User: The target is the UPF0301 protein EA392_03845 from Flavobacteriales: MIDFTPPNKLAPQRGRILISYPYLDDPFFKRTVVLLCEHNDEGSFGFVLNKYIDVQLDELIEDLPRFDGRIALGGPVQTSNLFYLHTLGDTLAGSAEVMKGLYMGGDYEALREAMSTRKLSPDDIRFFVGYSGWSEGQLEEELKENAWLISETEASLVMDTETDKLWQDVLRRMGSPYRVLSNMPEDPSLN

The starting minibinder is: MGFLEILDLFMKGKYDEFFEEGKKRYNLTDEQVKELREEYEKKKDKMDVSEQLVFLFRNFKRLQN

Predicted complex (target, then binder):
């Protein structure tokens, strides 16, 4: 195990990412990057960005058309439900801004219309099965236990589904001393 | 049963129900499910949850009659 744990320089905040330490012993969250969509006194929630499931959207929801993007497993909560992030702003009425240029949710009928008329590209929207949640104080306790690093991000990084190395890439972007973590073995049982 | 409902069974640890509903949805035989479940049990500790779901549904589709 690594004895040197670089300190977080940032607090958790809506629009920031959580980056799991290499040896987080959780079968769901190990080697994950999570976008925080909300963080307040009552808790937090967000989506795991980099864990994909190999399914087509029309297998999940019959009344949506084919979608050429990848679908992620956003977290273990409400995994019978589909959630979405997008860059469409007011096009999907009722969307909540997560950060500049990035929105969560919004009017489902407007989404269906935009998809059916091909007025959006796969790069404009991401779908997630389930979400990740933290109750009051839980994320803070996990931070004290060195479960997560915190970093700034931007909408373009969040919406990029082409990389399979997001966890490593965000650590490398953070530079020294965090970059060294990106080189750790994926399975801590491998010695 | 729909895809997300089956996935939700897995996420809630209802594995017997997950495999039975997967069998029904993909028209698998009892032997196919037994062999798939045995292979999954051997490999699951080397996979995170998303990889386990991908493995299982890919095999359901591969074995589909």
């Amino acid at each position: 195990m690594i004895d040197f744990t670089p300190p977080n320089k940032l607090a958790p905040q809506r629009g920031r990412i959580l980056i799991s330490y290499p040896y987080l012993d959780d079968p769901f969250f190990k080697r994950t990057v999570v976008l925080l969509c909300e963080h307040n006194d009552e808790g937090s929630f967000g989506f795991v960005l980099n864990k994909y499931i190999d399914v087509q959207l029309d297998e999940l929801i019959e009344d949506l058309p084919r979608f050429d993007g990848r679908i992620a497993l956003g977290g273990p909560v409400q995994t019978s439900n589909l959630f979405y992030l997008h860059t469409l702003g007011d096009t999907l009425a009722g969307s909540a801004e997560v950060m500049k240029g990035l929105y969560m949710g919004g009017d489902y009928e407007a989404l269906r219309e935009a998809m059916s008329t091909r007025k959006l590209s796969p790069d404009d929207i991401r779908f997630f099965v389930g979400y990740s949640g933290w109750s009051e104080g839980q994320l803070e306790e996990e931070l004290k236990e060195n479960a997560w690093l915190i970093s700034e991000t931007e909408a373009s990084l969040v919406m990029d589904t082409e990389t399979d190395k997001l966890w490593q890439d965000v650590l490398r972007r953070m530079g020294s001393p965090y970059r060294v973590l990106s080189n750790m073995p994926e399975d801590p049982s491998l010695n | 049963m729909g895809f997300l409902e089956i996935l939700d069974l897995f996420m809630k640890g209802k594995y017997d129900e997950f495999f039975e509903e997967g069998k029904k949805r993909y028209n698998l035989t009892d032997e196919q499910v037994k062999e798939l479940r045995e292979e999954y049990e051997k490999k699951k500790d080397k996979m995170d949850v998303s990889e386990q779901l991908v493995f299982l549904f890919r095999n359901f589709k591969r074995l589909q009659n």

Where do they meet?

Reply: Binder helices 1 and 4 cover hydrophobic target residues, including Phe28, Ile53, Leu60, Leu73 and Val129, bordered by the target's charged Lys51, Asp54 and Glu59. All structures and binding outcomes here are predictions from modeled complexes, not measurements.

User: Binder Asp8 hydrogen-bonds to target Thr79, and Val49 touches target Pro27 and Phe28. Does D8T+V49N hold on as well?

Reply: No, it is predicted to hold far less well, with no reliable placement on the target. Losing either the carboxylate or valine's nonpolar surface could be responsible.

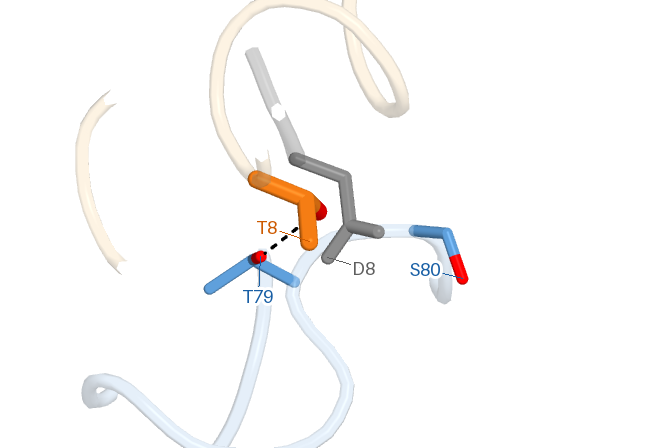
D8T beside target Thr79 and Ser80, with the old side chain gray, the new orange and target residues blue. Throughout, dashed lines are the polar contacts of just the one model drawn; the text follows the consensus of the predictions, so the two can differ.

User: Binder Phe3 contacts target Val55 and Leu60, Leu7 contacts target Thr79 and Val129, and Asp48 pairs with target Lys51. Would F3W+L7M+D48K lose grip?

Reply: Yes, its modeled grip loosens greatly, and its position is uncertain. Replacing a salt bridge with like charges is one plausible cause.

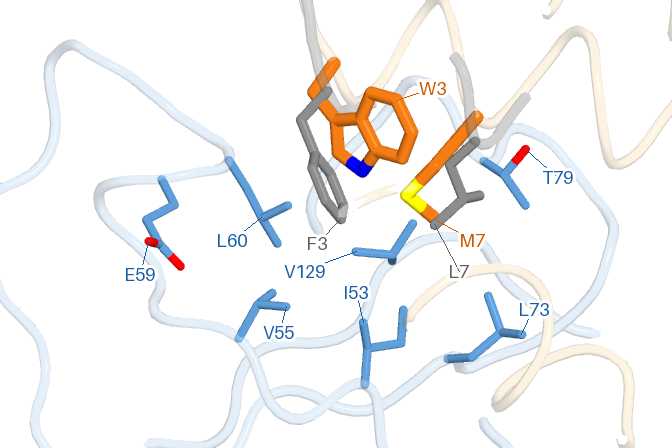
L7M and F3W near target Val55, Leu60 and Val129.

User: What does V49N+S50T+L53F do? Besides Val49, it replaces Ser50, against target Lys51, and Leu53, against target Leu73.

Reply: Predicted binding falls steeply, without a trustworthy pose. Asn49 is again suspect, though the added bulk could also interfere.

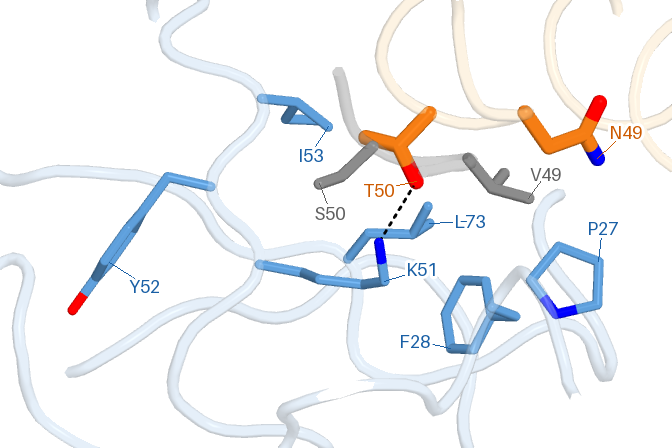
S50T and V49N near target Pro27, Phe28 and Lys51.

User: Binder Val54 lies against target Ile53 and Asp54. Does L53K+V54I hold on as well?

Reply: No, the predicted hold is far weaker and the pose unresolved. Lysine would put a charge beside target Leu73, which is probably costly.

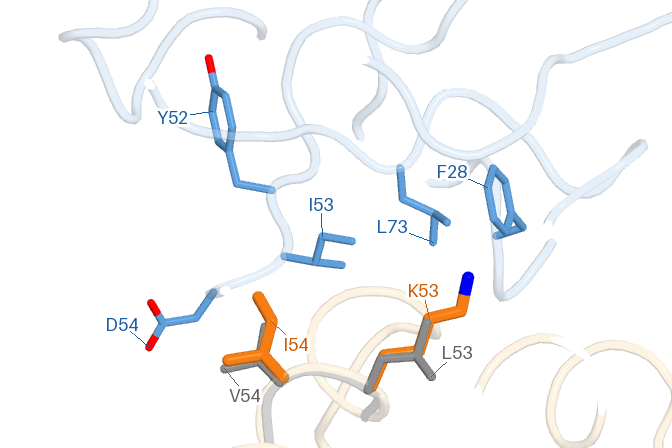
V54I and L53K, overlaid on the parent's pose, near target Ile53, Asp54 and Leu73.

User: Binder Met11 touches target Phe28, Pro76 and Thr79. Would M11L lose grip?

Reply: Yes, by a large predicted margin. Leu11 keeps only Thr79, while binder Leu7 and Leu53 lose target Val129 and Leu73. Branched leucine apparently cannot reproduce methionine's flexible reach.

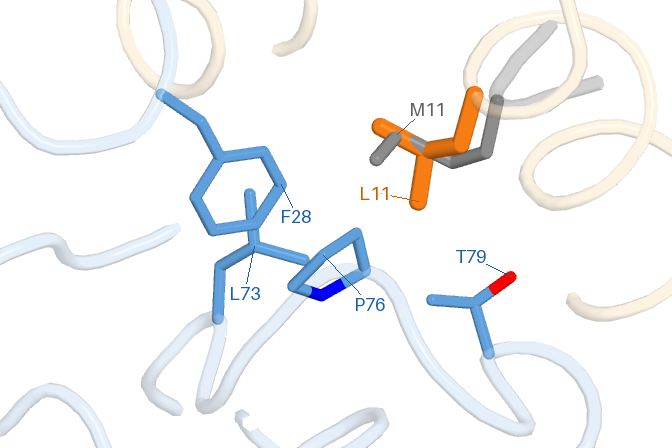
M11L among target Phe28, Pro76 and Thr79.

User: What about L53M+V54I, replacing the same residues that contact target Leu73, Ile53 and Asp54?

Reply: Computed binding drops sharply, with no dependable pose. Charge cannot explain this one, so either Leu53's shape matters or Ile54 crowds the site.

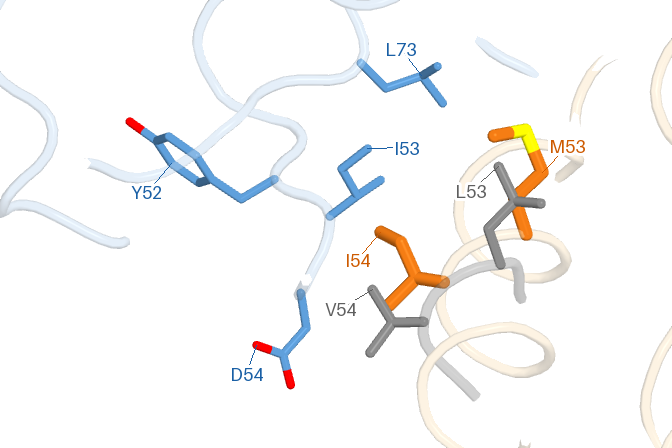
V54I and L53M near target Ile53, Asp54 and Leu73.

User: Binder Ser50 touches target Lys51, and Lys61 forms a salt bridge with target Glu59. Does S50A+K61R hold on as well?

Reply: Yes, and the prediction is even better, making this the parent sequence. Ala50 keeps its contact, while Arg61 retains the bridge and adds a hydrogen bond to target Asp54's backbone. Arginine's broad guanidinium group may help by serving both, though alanine also favors helices.

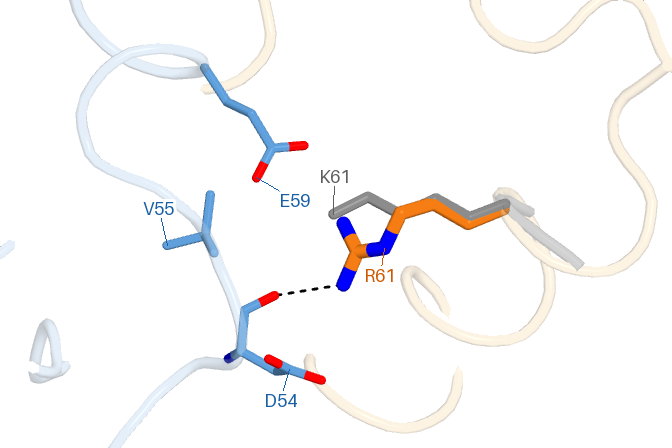
K61R near target Asp54 and Glu59.

User: Would D45G+V49T+V54S lose grip? Binder Asp45 has no lasting contact, Val49 meets target Pro27 and Phe28, and Val54 meets target Ile53 and Asp54.

Reply: No, its predicted grip tightens, and it becomes the parent sequence. Thr49 keeps the backbone hydrogen bond to target Pro27 and touches target Phe28 and Leu73. Ser54 hydrogen-bonds to target Asp54's backbone, and Gly45 stays out of contact. A small hydroxyl may suit that exposed backbone, but the three contributions cannot be separated.

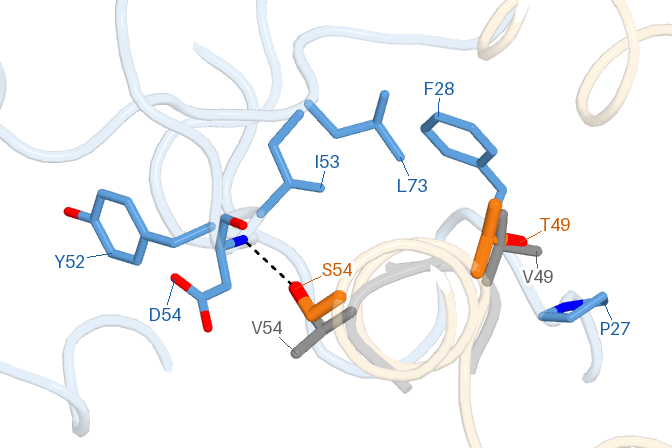
V49T and V54S near target Phe28, Asp54 and Leu73.

User: Binder Phe57 rests on target Val55, and Arg61 now bridges target Asp54 and Glu59. What does F57W+R61N do?

Reply: Predicted binding decreases. Trp57 gains contacts, including a hydrogen bond to target Asp54's backbone, but Asn61 only grazes Glu59. The lost salt bridges probably outweigh that gain.

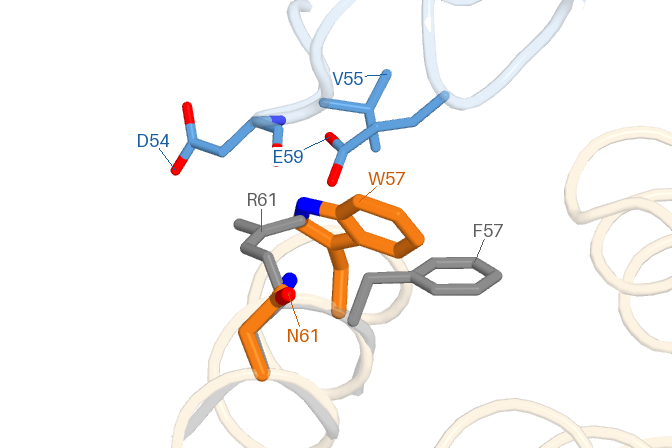
F57W and R61N near target Asp54, Val55 and Glu59.

User: Does F3Y+M11Y+R61K hold on as well? Binder Phe3 currently touches target Val55, Glu59 and Leu60, Met11 sits by target Phe28, and Arg61 engages both acids.

Reply: No, it is expected to hold far less well. Tyr3 loses target Glu59, Lys61 loses target Asp54, and Tyr11 keeps methionine's partners. Other binder contacts slip too, suggesting the tyrosines disturb the fit.

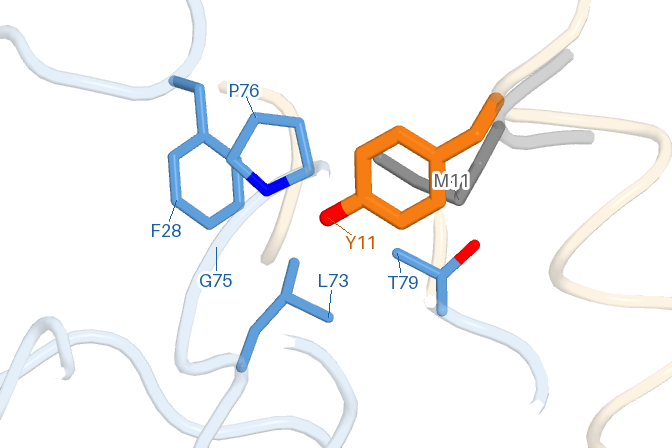
M11Y among target Phe28, Leu73, Pro76 and Thr79.

User: Would M11Q+S54T lose grip, given Met11's packing by target Phe28 and Ser54's bond to target Asp54?

Reply: Yes, its modeled grip loosens. Both new residues keep the same partners, so contacts don't explain it. Glutamine's polar amide may suit those largely nonpolar surroundings poorly.

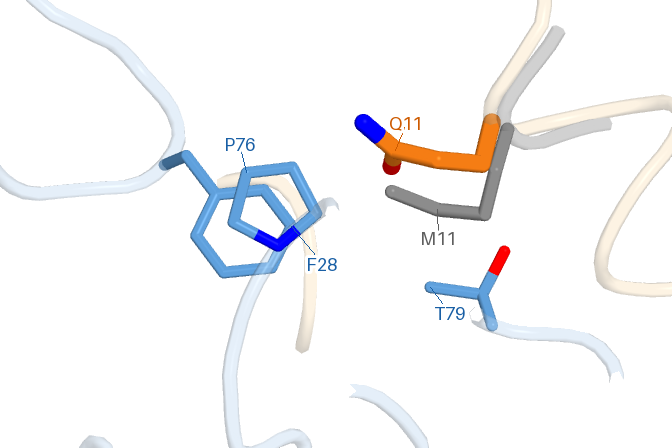
M11Q beside target Phe28, Pro76 and Thr79.

User: Binder Ala50 touches target Lys51 and Leu73. What happens with A50Q?

Reply: Computed binding decreases. Gln50 hydrogen-bonds to target Tyr52's backbone but leaves Leu73, while binder Thr49 and Leu53 lose target Leu73 and Ile53. The longer side chain seems to unseat its neighbors.

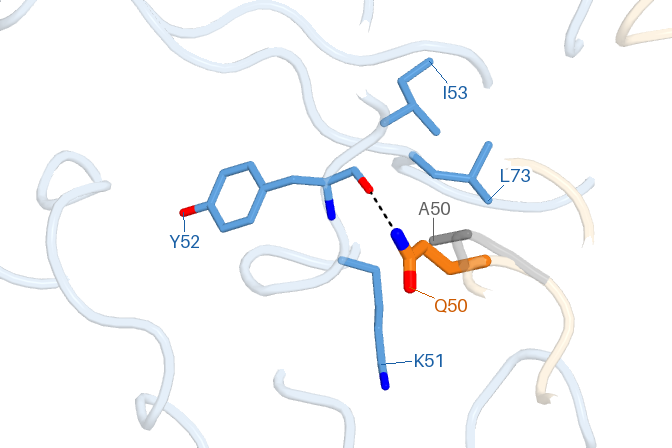
A50Q near target Lys51, Tyr52 and Leu73.

User: Binder Phe57 covers target Val55, Arg58 pairs with target Asp54, and Arg61 with Asp54 and Glu59. Does F57I+R58M+R61Q hold on as well?

Reply: No, the predicted hold is weaker. Ile57 only brushes target Asp54, Met58 makes no lasting contact, and Gln61 hydrogen-bonds to target Glu59. Losing positive charge opposite those acids probably contributes.

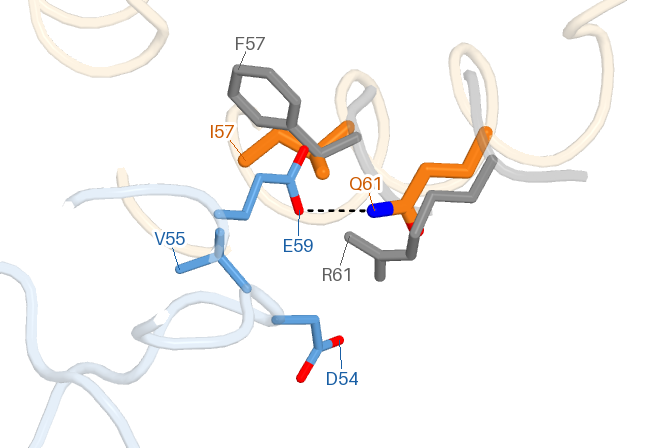
R61Q and F57I near target Asp54, Val55 and Glu59.

User: Would F3V lose grip, replacing the ring against target Val55, Glu59 and Leu60?

Reply: No, its predicted grip tightens, so it becomes the parent sequence. Val3 gives up Val55, but binder Asp8 gains a hydrogen bond to target Ser80's backbone and Met11 reaches target Leu73. The smaller side chain may let helix 1 settle closer.

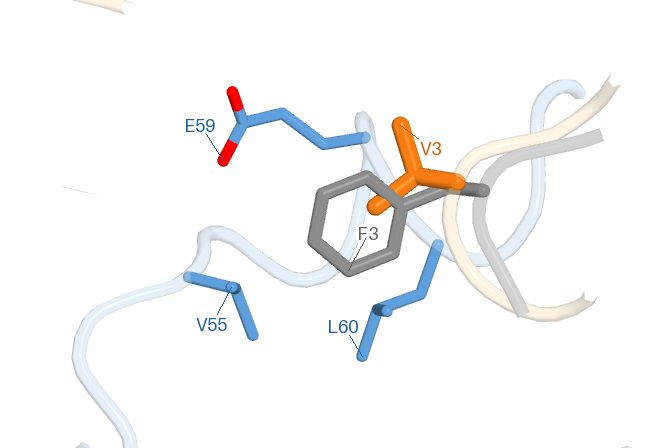
F3V near target Val55, Glu59 and Leu60.

User: What does V3N+M11F+L53F do? Val3 touches target Glu59 and Leu60, while Met11 and Leu53 share target Leu73.

Reply: Predicted binding falls steeply. Asn3 hydrogen-bonds to target Glu59's backbone, but Phe11 loses target Pro76, Phe53 loses target Leu73, and Asp8's bond to target Ser80 disappears. The rigid rings may fit this patch poorly.

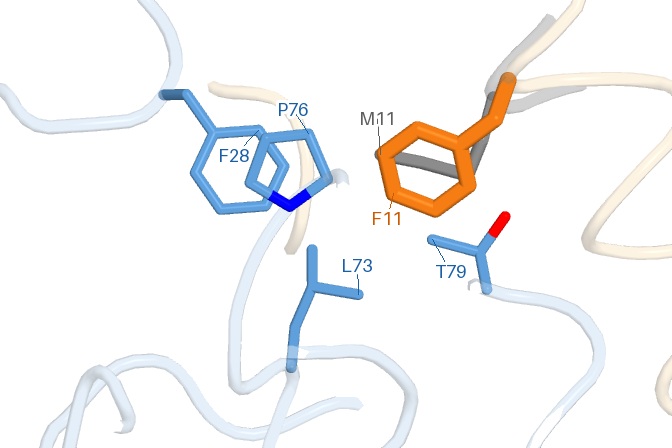
M11F among target Phe28, Leu73, Pro76 and Thr79.

User: Binder Leu7 contacts target Val129. Does L7I hold on as well?

Reply: Yes, about equally in the prediction, and the parent sequence stays. Ile7 lightly touches target Ile53, Leu60 and Val129, suggesting some tolerance for a similar hydrophobic shape.

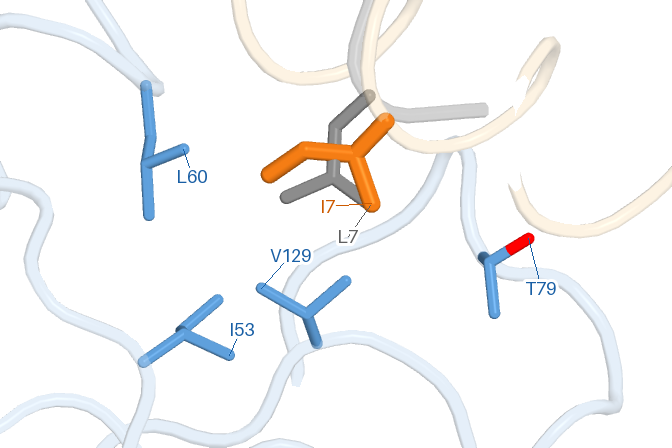
L7I near target Ile53, Leu60 and Val129.

User: Which design is best overall?

Reply: The one carrying F3V+D45G+V49T+S50A+V54S+K61R, predicted to bind far better than the start, with a confidently modeled interface: MGVLEILDLFMKGKYDEFFEEGKKRYNLTDEQVKELREEYEKKKGKMDTAEQLSFLFRNFRRLQN

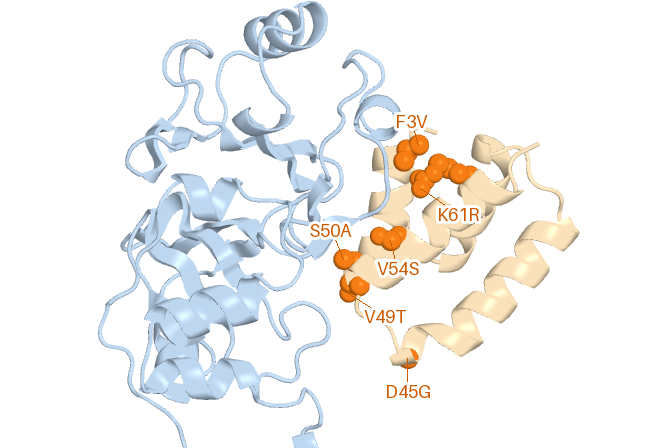
The final complex, target pale blue and binder pale orange, with changed side chains as orange spheres.

User: What does this target want from a binder?

Reply: The predictions favor closely fitted, nonaromatic packing. On helix 1, that means small Val3 and Leu4 against target Leu60, leucine or isoleucine at 7 by target Val129, and flexible Met11 among target Phe28, Leu73 and Pro76. On helix 4, it means Thr49, compact Ala50 and Leu53 around target Leu73, with Phe57 over target Val55.

Around this core, they favor polar partners: binder Asp8 for target Thr79 and Ser80, Asp48 for target Lys51, and Ser54, Arg58 and Arg61 for target Asp54, with Arg61 also reaching Glu59.

They argue most directly against leucine at binder position 11 and glutamine at 50. Asn49, Ile54, rings at 11, replacing Leu53 and removing the salt bridges also look unfavorable, though that evidence comes only from combined substitutions.